The target is a HicB-like antitoxin of toxin-antitoxin system domain-containing protein from Planctomycetota.

Target sequence: MQSKDLTKILKEDVLRKAEKIVAGYKITIEPNQRFSFVGSAVEFPTVLGRGKTQEECLKDTQEALKVAAATMLHFGGNPPKPAPAQSRTEQVNVRVTSAEKDLMTKAAKSLGFRGVGDFIRNTIMECVKSITGA

Starting minibinder, 80 residues: MFEALEKFLEDFDEDEKEAFESFLHRFLNMLNLAKELMKFVKKKGDPEERKELEKKVVAFLKKYLDKILKDFMAKLSENQ

Co-folded model of the target and the binder:
């Protein structure tokens, strides 16, 4: 529905490109009291879909992601890459004090991260994106 | 104004409430997309290029908003 009315602005080749990117996204569908189901992608979590059934929710989520990704491509931006294309194969080692580790662990927990590693990576990558524009 | 919104929503039937929730969902998606696009705009180094890109993005977002608002209003008219 959304992409149909925006196709006058978003060309078919851009929409097709976005669809291929979105096909690689990890989409999760969860029950929600305000909507029957809510969908989201791990790679692009600010875009949400909804539906009364899981099938409707999946289709709406994919369409919303396609529109968002296509819009970013249209303006010369880059939508998030699918997570499998960016597997974590590299390791960086840093020694910290016991006090530093304790503080990082507490911060990770209070901010809702699974563990200190996820907290470090997410926080540092946000800083990197702020500096480099990526 | 808050009370007016609550009163406006009280008179909606189930289909109209669903239409409004769908509009809110689409609107939130649009706002998040706008945030991402403006981050991209601000990364442009040339001030004139940044200004022109910003104008194009805003014009697109206005069309986006108009579309989701028209879809919502059309849903309300169907129930009349």
């Amino acid at each position: 529905m959304q992409s149909k009315d925006l196709t006058k602005i978003l060309k078919e080749d851009v929409l097709r490109k976005a669809e291929k990117i979105v096909a690689g996204y990890k989409i999760t569908i969860e029950p929600n009291q305000r909507f029957s189901f809510v969908g989201s992608a791990v790679e692009f979590p600010t875009v949400l879909g909804r539906g009364k059934t899981q099938e409707e929710c999946l289709k709406d989520t994919q369409e919303a992601l396609k529109v968002a990704a296509a819009t970013m491509l249209h303006f010369g931006g880059n939508p998030p890459k699918p997570a499998p294309a960016q597997s974590r194969t590299e390791q960086v080692n840093v020694r910290v004090t016991s006090a530093e580790k304790d503080l990082m662990t507490k911060a990770a927990k209070s901010l809702g991260f699974r563990g200190v590693g996820d907290f470090i990576r997410n926080t540092i990558m946000e800083c990197v994106k702020s500096i480099t524009g990526a | 104004m808050f009370e007016a919104l609550e009163k406006f929503l009280e008179d909606f039937d189930e289909d109209e409430k669903e239409a409004f929730e769908s509009f809110l969902h689409r609107f939130l998606n649009m706002l998040n997309l706008a945030k991402e696009l403006m981050k991209f705009v601000k990364k442009k180094g040339d001030p004139e290029e940044r200004k022109e890109l910003e104008k194009k993005v805003v014009a697109f977002l206005k069309k986006y908003l108009d579309k989701i608002l028209k879809d919502f209003m059309a849903k309300l008219s169907e129930n009349q």

Every statement about binding here is a prediction drawn from a modeled interface, so both structures and outcomes are computed rather than measured.

The first variant makes two swaps in the binder's third helix, Lys56→Arg and Phe60→Asp. Lys56 only grazes target Phe75, whereas Phe60 rests against target Ile9, Leu10, Thr71 and Phe75. Predicted binding is much weaker than for the starting design, which remains the template, the best design so far and the basis for the next variant. The binder can no longer be placed reliably. A carboxylate on so nonpolar a patch is the likely cause, although the swaps are not tested separately.

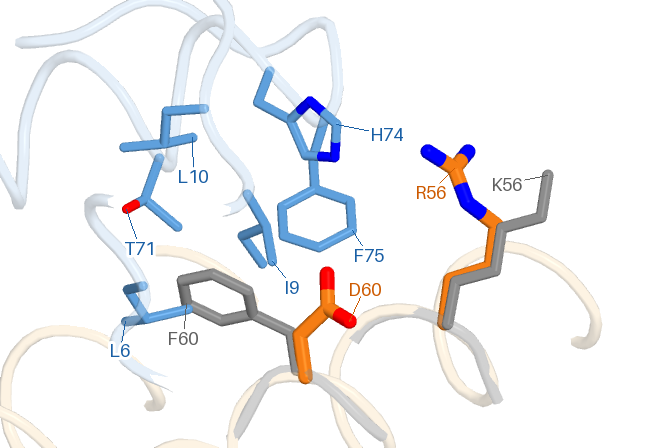
Phe60→Asp and Lys56→Arg near target Ile9, Leu10, Thr71 and Phe75, with old side chains in gray, new ones in orange and target residues in blue. Only one of the repeated predictions is pictured each time, with dashes for its possible hydrogen bonds; the description keeps to bonds found in a majority of the models.

Asn29→Asp alters a residue of the binder's second helix that touches target Val47 and hydrogen-bonds to the backbone of target Leu48. The swap is predicted to diminish binding, and no dependable model of the complex emerges. Aspartate has nearly the same shape but is charged and lacks the amide's hydrogen-bond donor, which may be what the target backbone needs.

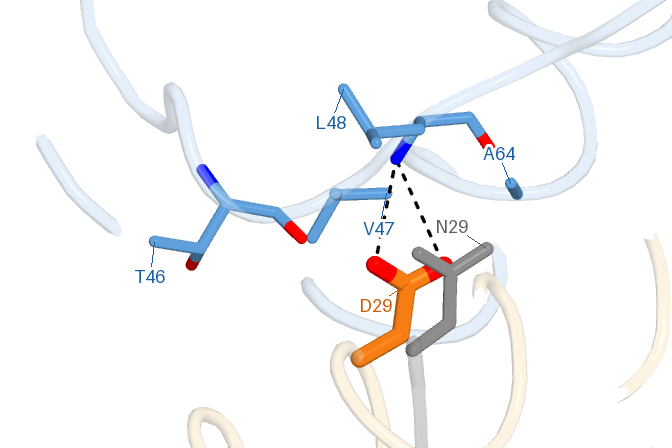
Asn29→Asp beside target Thr46, Val47 and Leu48.

Asn29→Trp and Asn32→Tyr replace that same asparagine and another one turn along, which contacts target Thr46 and hydrogen-bonds to its backbone. Computed binding goes down sharply. The new contacts are uncertain, but two bulky rings probably cannot reproduce the close backbone pairing of two small amides.

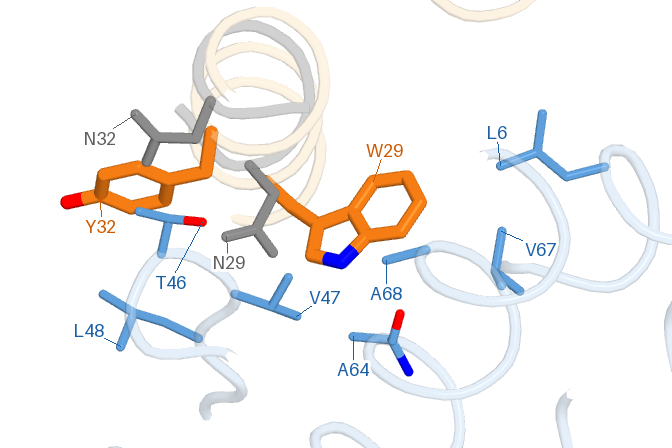
Asn29→Trp and Asn32→Tyr with target Thr46, Val47, Leu48 and nearby helical residues.

The next variant combines Glu18→Asp, Leu37→Phe and Lys43→Tyr in the second helix. Glu18 forms salt bridges with target Arg50 and Lys52, Leu37 nestles among target Thr71, Met72 and Phe75, and Lys43 has no consistent partner. The set is predicted to destabilize the complex greatly, leaving its geometry unresolved. Crowding by the larger ring at position 37 is plausible, though the other swaps may contribute.

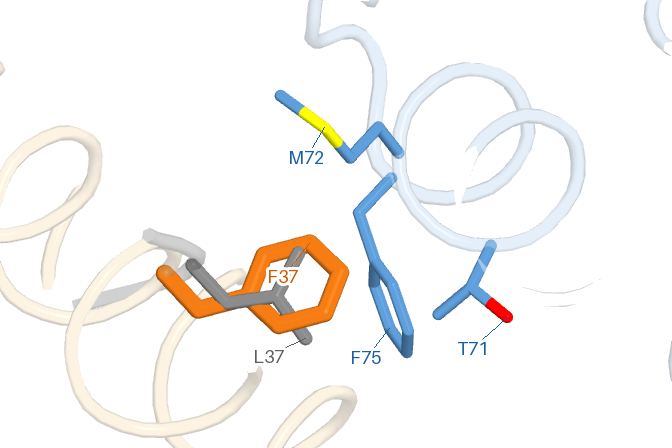
Leu37→Phe, overlaid on the template's pose, with target Thr71, Met72 and Phe75.

Ser22→Ile, Leu53→Phe and Ile68→Glu span both contacting helices. Ser22 hydrogen-bonds to target Arg50, Leu53 leans on target Phe75, and Ile68 makes no lasting contact with the target. Together the swaps are expected to hurt binding. With no trustworthy arrangement to inspect, the loss cannot be traced to any one of them.

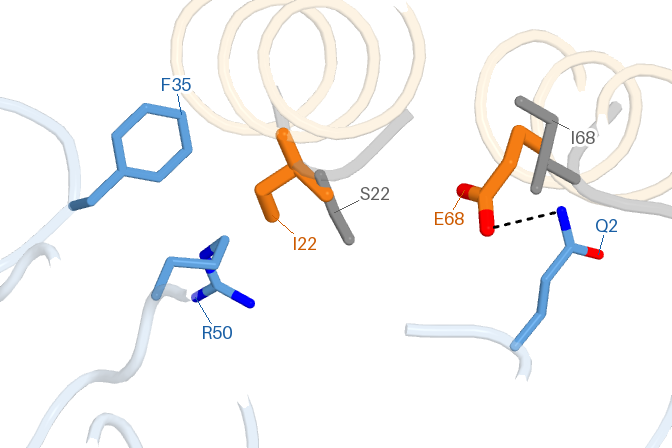
Ser22→Ile and Ile68→Glu with target Gln2, Phe35 and Arg50.

Ser22→Phe comes with Asn32→Asp and Tyr64→Arg. In the template, Ser22 and Asn32 hydrogen-bond to target Arg50 and Thr46, respectively, while Tyr64 in the third helix lies against target Leu6 and Val67. Predicted binding is far weaker, and the binder's position is unclear. Each swap could be costly: one adds considerable bulk, one removes an amide that pairs with backbone, and one brings charge to nonpolar side chains.

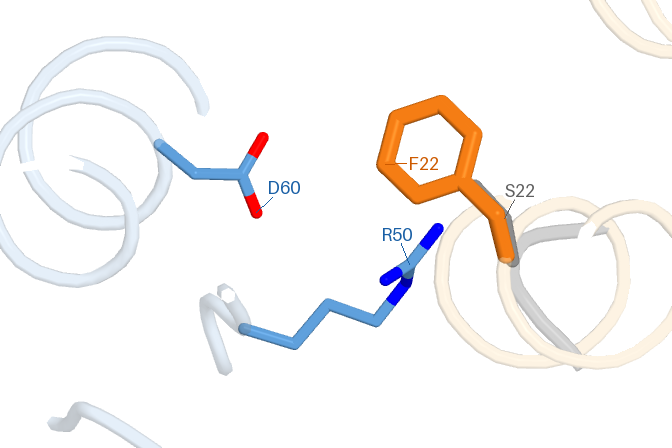
Ser22→Phe, overlaid on the template's pose, with target Arg50 and Asp60.

Glu21→Lys, Arg26→Met and Leu33→Phe all fall in the second helix. Glu21 touches target Phe35, Arg26 forms a salt bridge with target Asp60, and Leu33 fits against target Ala68 and Thr71. Computed binding drops steeply, with no well-defined complex. The lost charge pair and an oversized ring at position 33 are reasonable suspects, as is the charge reversal, but none is isolated.

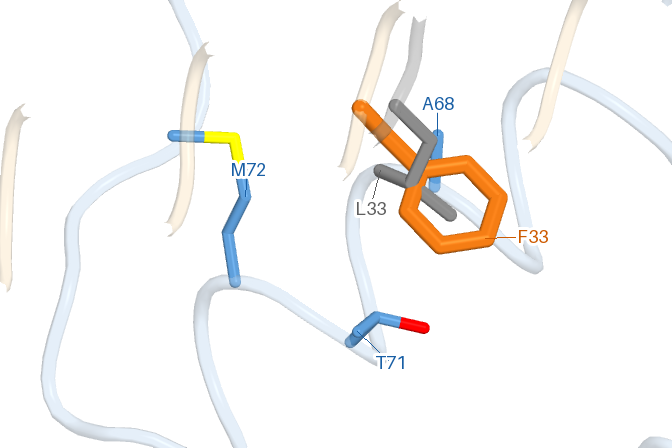
Leu33→Phe facing target Ala68, Thr71 and Met72.

Phe60→Tyr adds a hydroxyl to the binder ring that sits among target Ile9, Leu10, Thr71 and Phe75. The swap is predicted to boost binding, and this variant becomes the template. Tyr60 keeps those neighbors, reaches target Leu6 and hydrogen-bonds to target Thr71. It probably helps by preserving nonpolar coverage while offering a partner to the threonine hydroxyl in the patch.

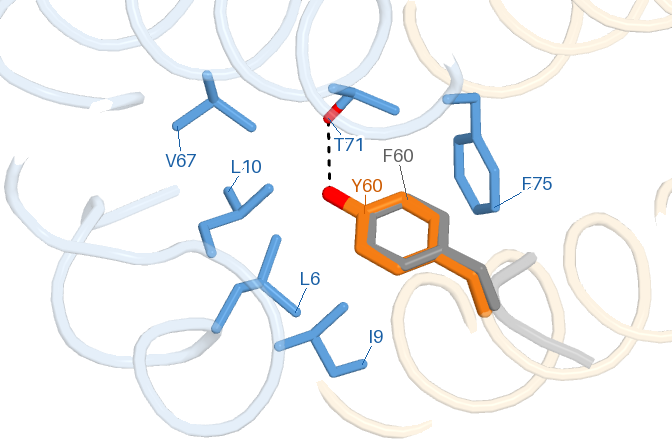
Phe60→Tyr among target Leu6, Ile9, Leu10, Thr71 and Phe75.

Ser22→Val and His25→Leu follow in the second helix. In the Tyr60 template, Ser22 only brushes target Arg50, while His25 lies against that arginine and hydrogen-bonds to it. Predicted binding is much stronger, and both swaps are carried forward. Val22 now contacts target Phe35 and Arg50, and Leu25 contacts both of these and target Leu48. Nearby, binder Glu18 gains a salt bridge to target Lys52, and binder Glu21 trades its salt bridge with target Arg50 for contact with Phe35. The target's ring, leucine and arginine stem seem to form a greasy surface suited to moderately sized aliphatic residues, though the two swaps share the credit.

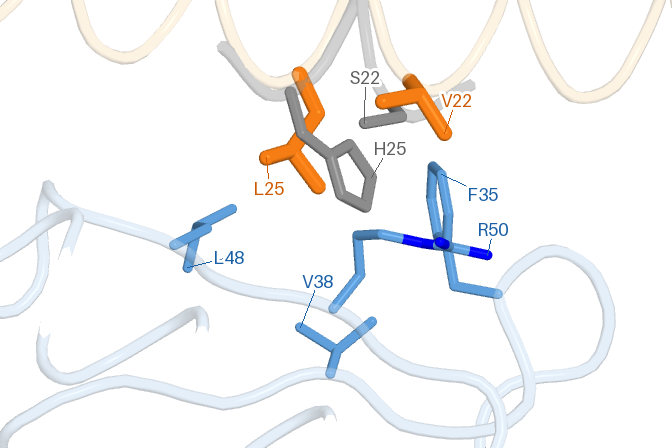
Ser22→Val and His25→Leu with target Phe35, Val38, Leu48 and Arg50.

Lys56→Glu reverses the charge of a third-helix residue that just skims target Phe75. Computed binding is essentially unchanged, so the template is kept. The glutamate is equally peripheral, suggesting that charge matters little here and that Phe60→Asp is the costly swap in the first variant.

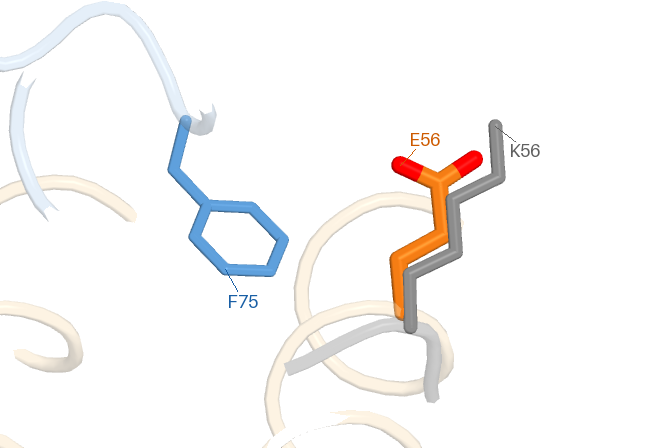
Lys56→Glu near target Phe75.

Glu21→Asp shortens a binder side chain that now lies along target Arg34 and Phe35 and forms a salt bridge with the arginine. Predicted binding stays about level, and the swap is not adopted. Aspartate makes the same interactions, so either acid appears able to reach.

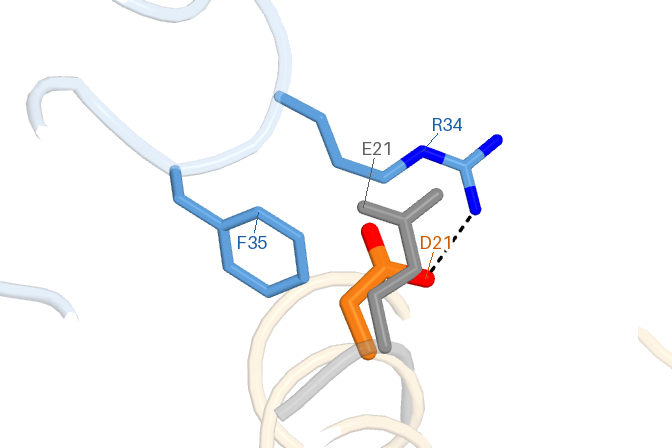
Glu21→Asp beside target Arg34 and Phe35.

Glu21→Asp is then paired with Glu36→His, at a second-helix position in marginal contact with target Met72. The pair is expected neither to help nor to hurt, and the template stands. Asp21 again keeps its partners, while His36 settles against target Phe44 and Met72 and hydrogen-bonds to target Thr46. These added contacts bring no evident gain.

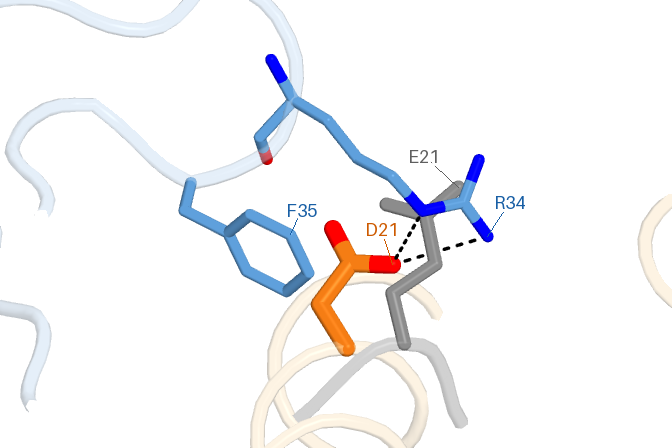
The Glu21→Asp swap of this pair, with target Arg34 and Phe35.

Glu36→His is next combined with Val57→Ala, which trims a third-helix residue resting on target Phe75. Computed binding hardly moves, and neither swap is retained. Ala57 still reaches Phe75, but His36 now only grazes target Phe44, Thr46 and Met72, so its closer fit in the previous variant may not be robust.

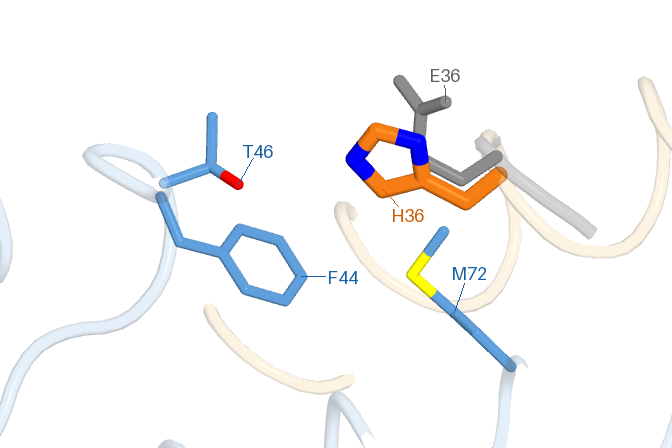
Glu36→His near target Phe44, Thr46 and Met72.

Glu14→Asp changes a second-helix residue with no persistent contact to the target. Predicted binding is about the same, leaving the template in place. Asp14 also stays clear of the target, as might be expected for a conservative swap outside the interface.

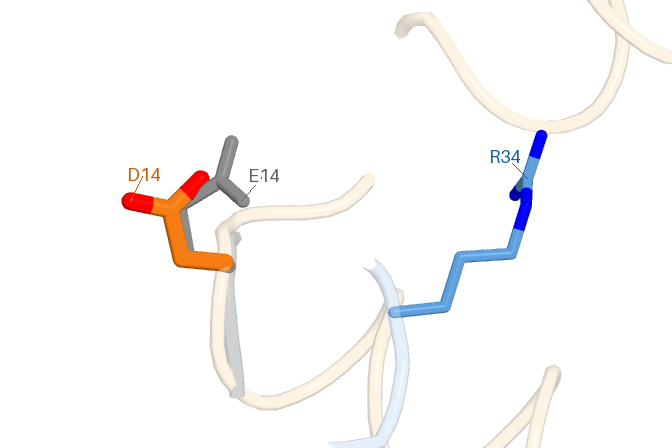
Glu14→Asp with target Arg34.

Glu18→Ala and Lys67→Ile replace charged residues at opposite ends of the interface. Glu18 pairs with target Arg50 and Lys52, while Lys67 touches target Met1 and forms a salt bridge with target Asp5. Computed binding holds roughly steady, and the template is unchanged. Ala18 loses touch with the target, and Ile67 lies against target Asp5 and Leu6. Binder Tyr60 no longer reaches Leu6, and a close approach of like charges between binder Asp71 and target Asp5 disappears. Either these outlying salt bridges are worth little, or their loss is offset by the other changes.

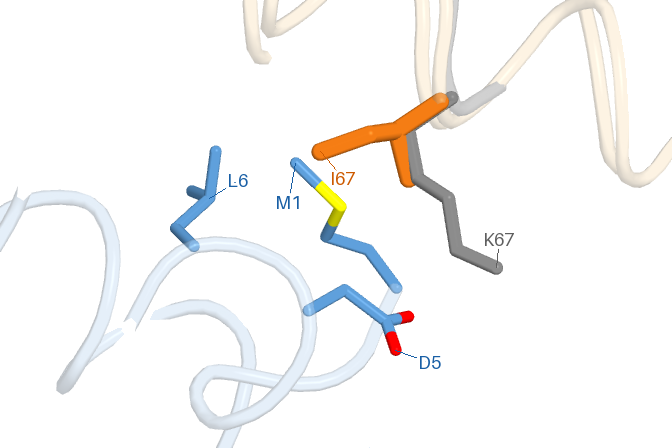
Lys67→Ile beside target Met1, Asp5 and Leu6.

Leu25→Trp and Leu37→Ser enlarge one binder leucine and shrink another. Leu25 sits against target Phe35, Leu48 and Arg50, and Leu37 against target Thr71 and Phe75. The pair is predicted to diminish binding severely, and no credible placement is found. Tryptophan may be too large for its site, and serine too small and polar to cover its own, but the effects cannot be separated.

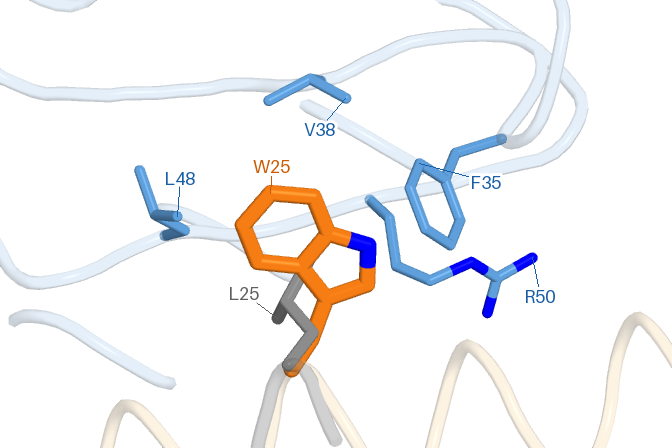
Leu25→Trp with target Phe35, Val38, Leu48 and Arg50.

Ile68→Val removes a methyl group from a third-helix residue that scarcely reaches target Met1. Predicted binding shows no clear change, and the template is retained. Valine makes the same glancing contact, consistent with a minor role at the interface.

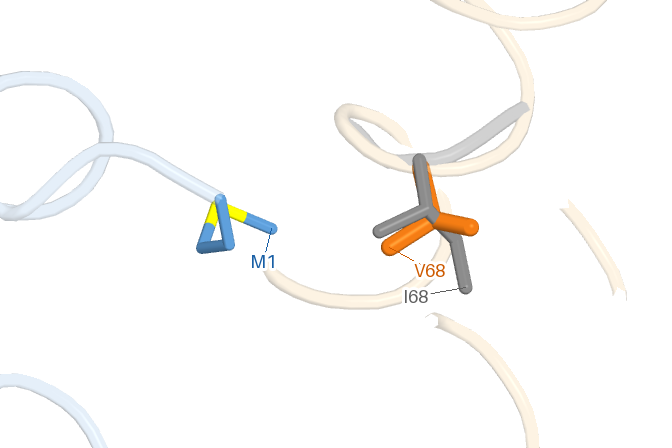
Ile68→Val near target Met1.

Glu36→His, Phe40→Ile and Tyr60→Val are made together. Glu36 brushes target Met72, and Phe40 in the second helix covers target Phe75, Gly76 and Gly77. Tyr60 contacts target Leu6, Ile9, Leu10 and Phe75 and hydrogen-bonds to target Thr71. The combination is predicted to stabilize the complex and becomes the template. His36 meets target Phe44 and Met72, Ile40 meets target Met72 and Gly77, and Val60 retains only Ile9 and Phe75. Binder Tyr64 now reaches Ile9 and takes over the hydrogen bond to Thr71, while binder Leu53 gains contact with Phe75. The smaller residue at position 60 may make room for Tyr64 to do part of Tyr60's job. Glu36→His brings no gain in earlier pairings, which hints at a role for the other two swaps, but none is isolated.

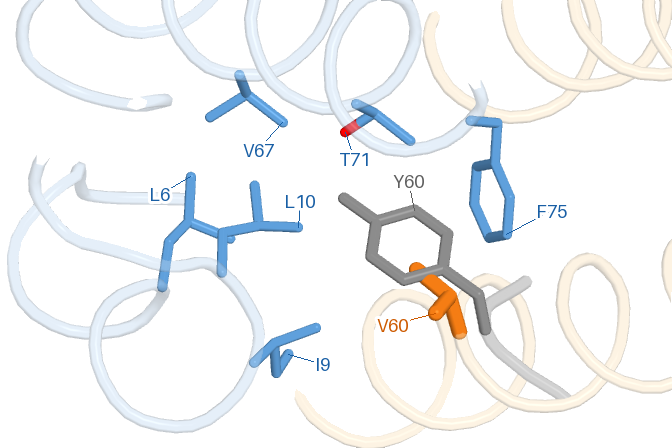
Tyr60→Val among target Leu6, Ile9, Leu10, Thr71 and Phe75.

This variant is the best design overall, with much stronger predicted binding than the start. It carries Ser22→Val, His25→Leu, Glu36→His, Phe40→Ile and Phe60→Val, the last by way of tyrosine.

Final sequence: MFEALEKFLEDFDEDEKEAFEVFLLRFLNMLNLAKHLMKIVKKKGDPEERKELEKKVVAVLKKYLDKILKDFMAKLSENQ

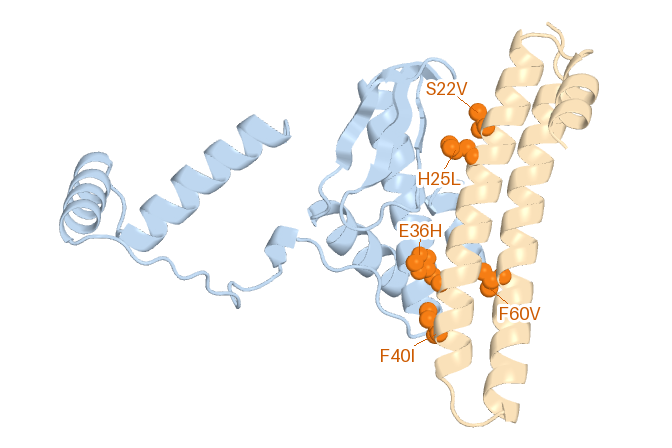
The whole final complex, with the target in pale blue, the binder in pale orange and the side chains that differ from the start as orange spheres.

For this target, the predictions favor a largely aliphatic binding face with a few well-placed polar groups. On the binder's second helix, that means valine at 22 and leucine at 25 over target Phe35, Leu48 and Arg50, and leucines at 33 and 37 against the target helix from Ala68 to Phe75. Asparagines at 29 and 32 pair with the target backbone, while His36 and Ile40 flank target Met72. On the third helix, the predictions favor an uncharged, mostly nonpolar residue at 60 facing target Ile9 and Phe75, with a tyrosine at 60 or 64 hydrogen-bonding to target Thr71.

Binder Arg26, opposite target Asp60, is prudent to keep, whereas binder positions 14, 56, 57, 67 and 68 tolerate the swaps tried, with the exception of an unresolved glutamate at 68. Either acid serves at 21, and the salt bridges of Glu18 may be dispensable. The predictions disfavor aspartate at 29. Less certainly, because these swaps come in groups, they also disfavor charge at 32, 60 or 64, serine at 37, and large aromatic rings at 22, 25, 29, 32, 33 or 37.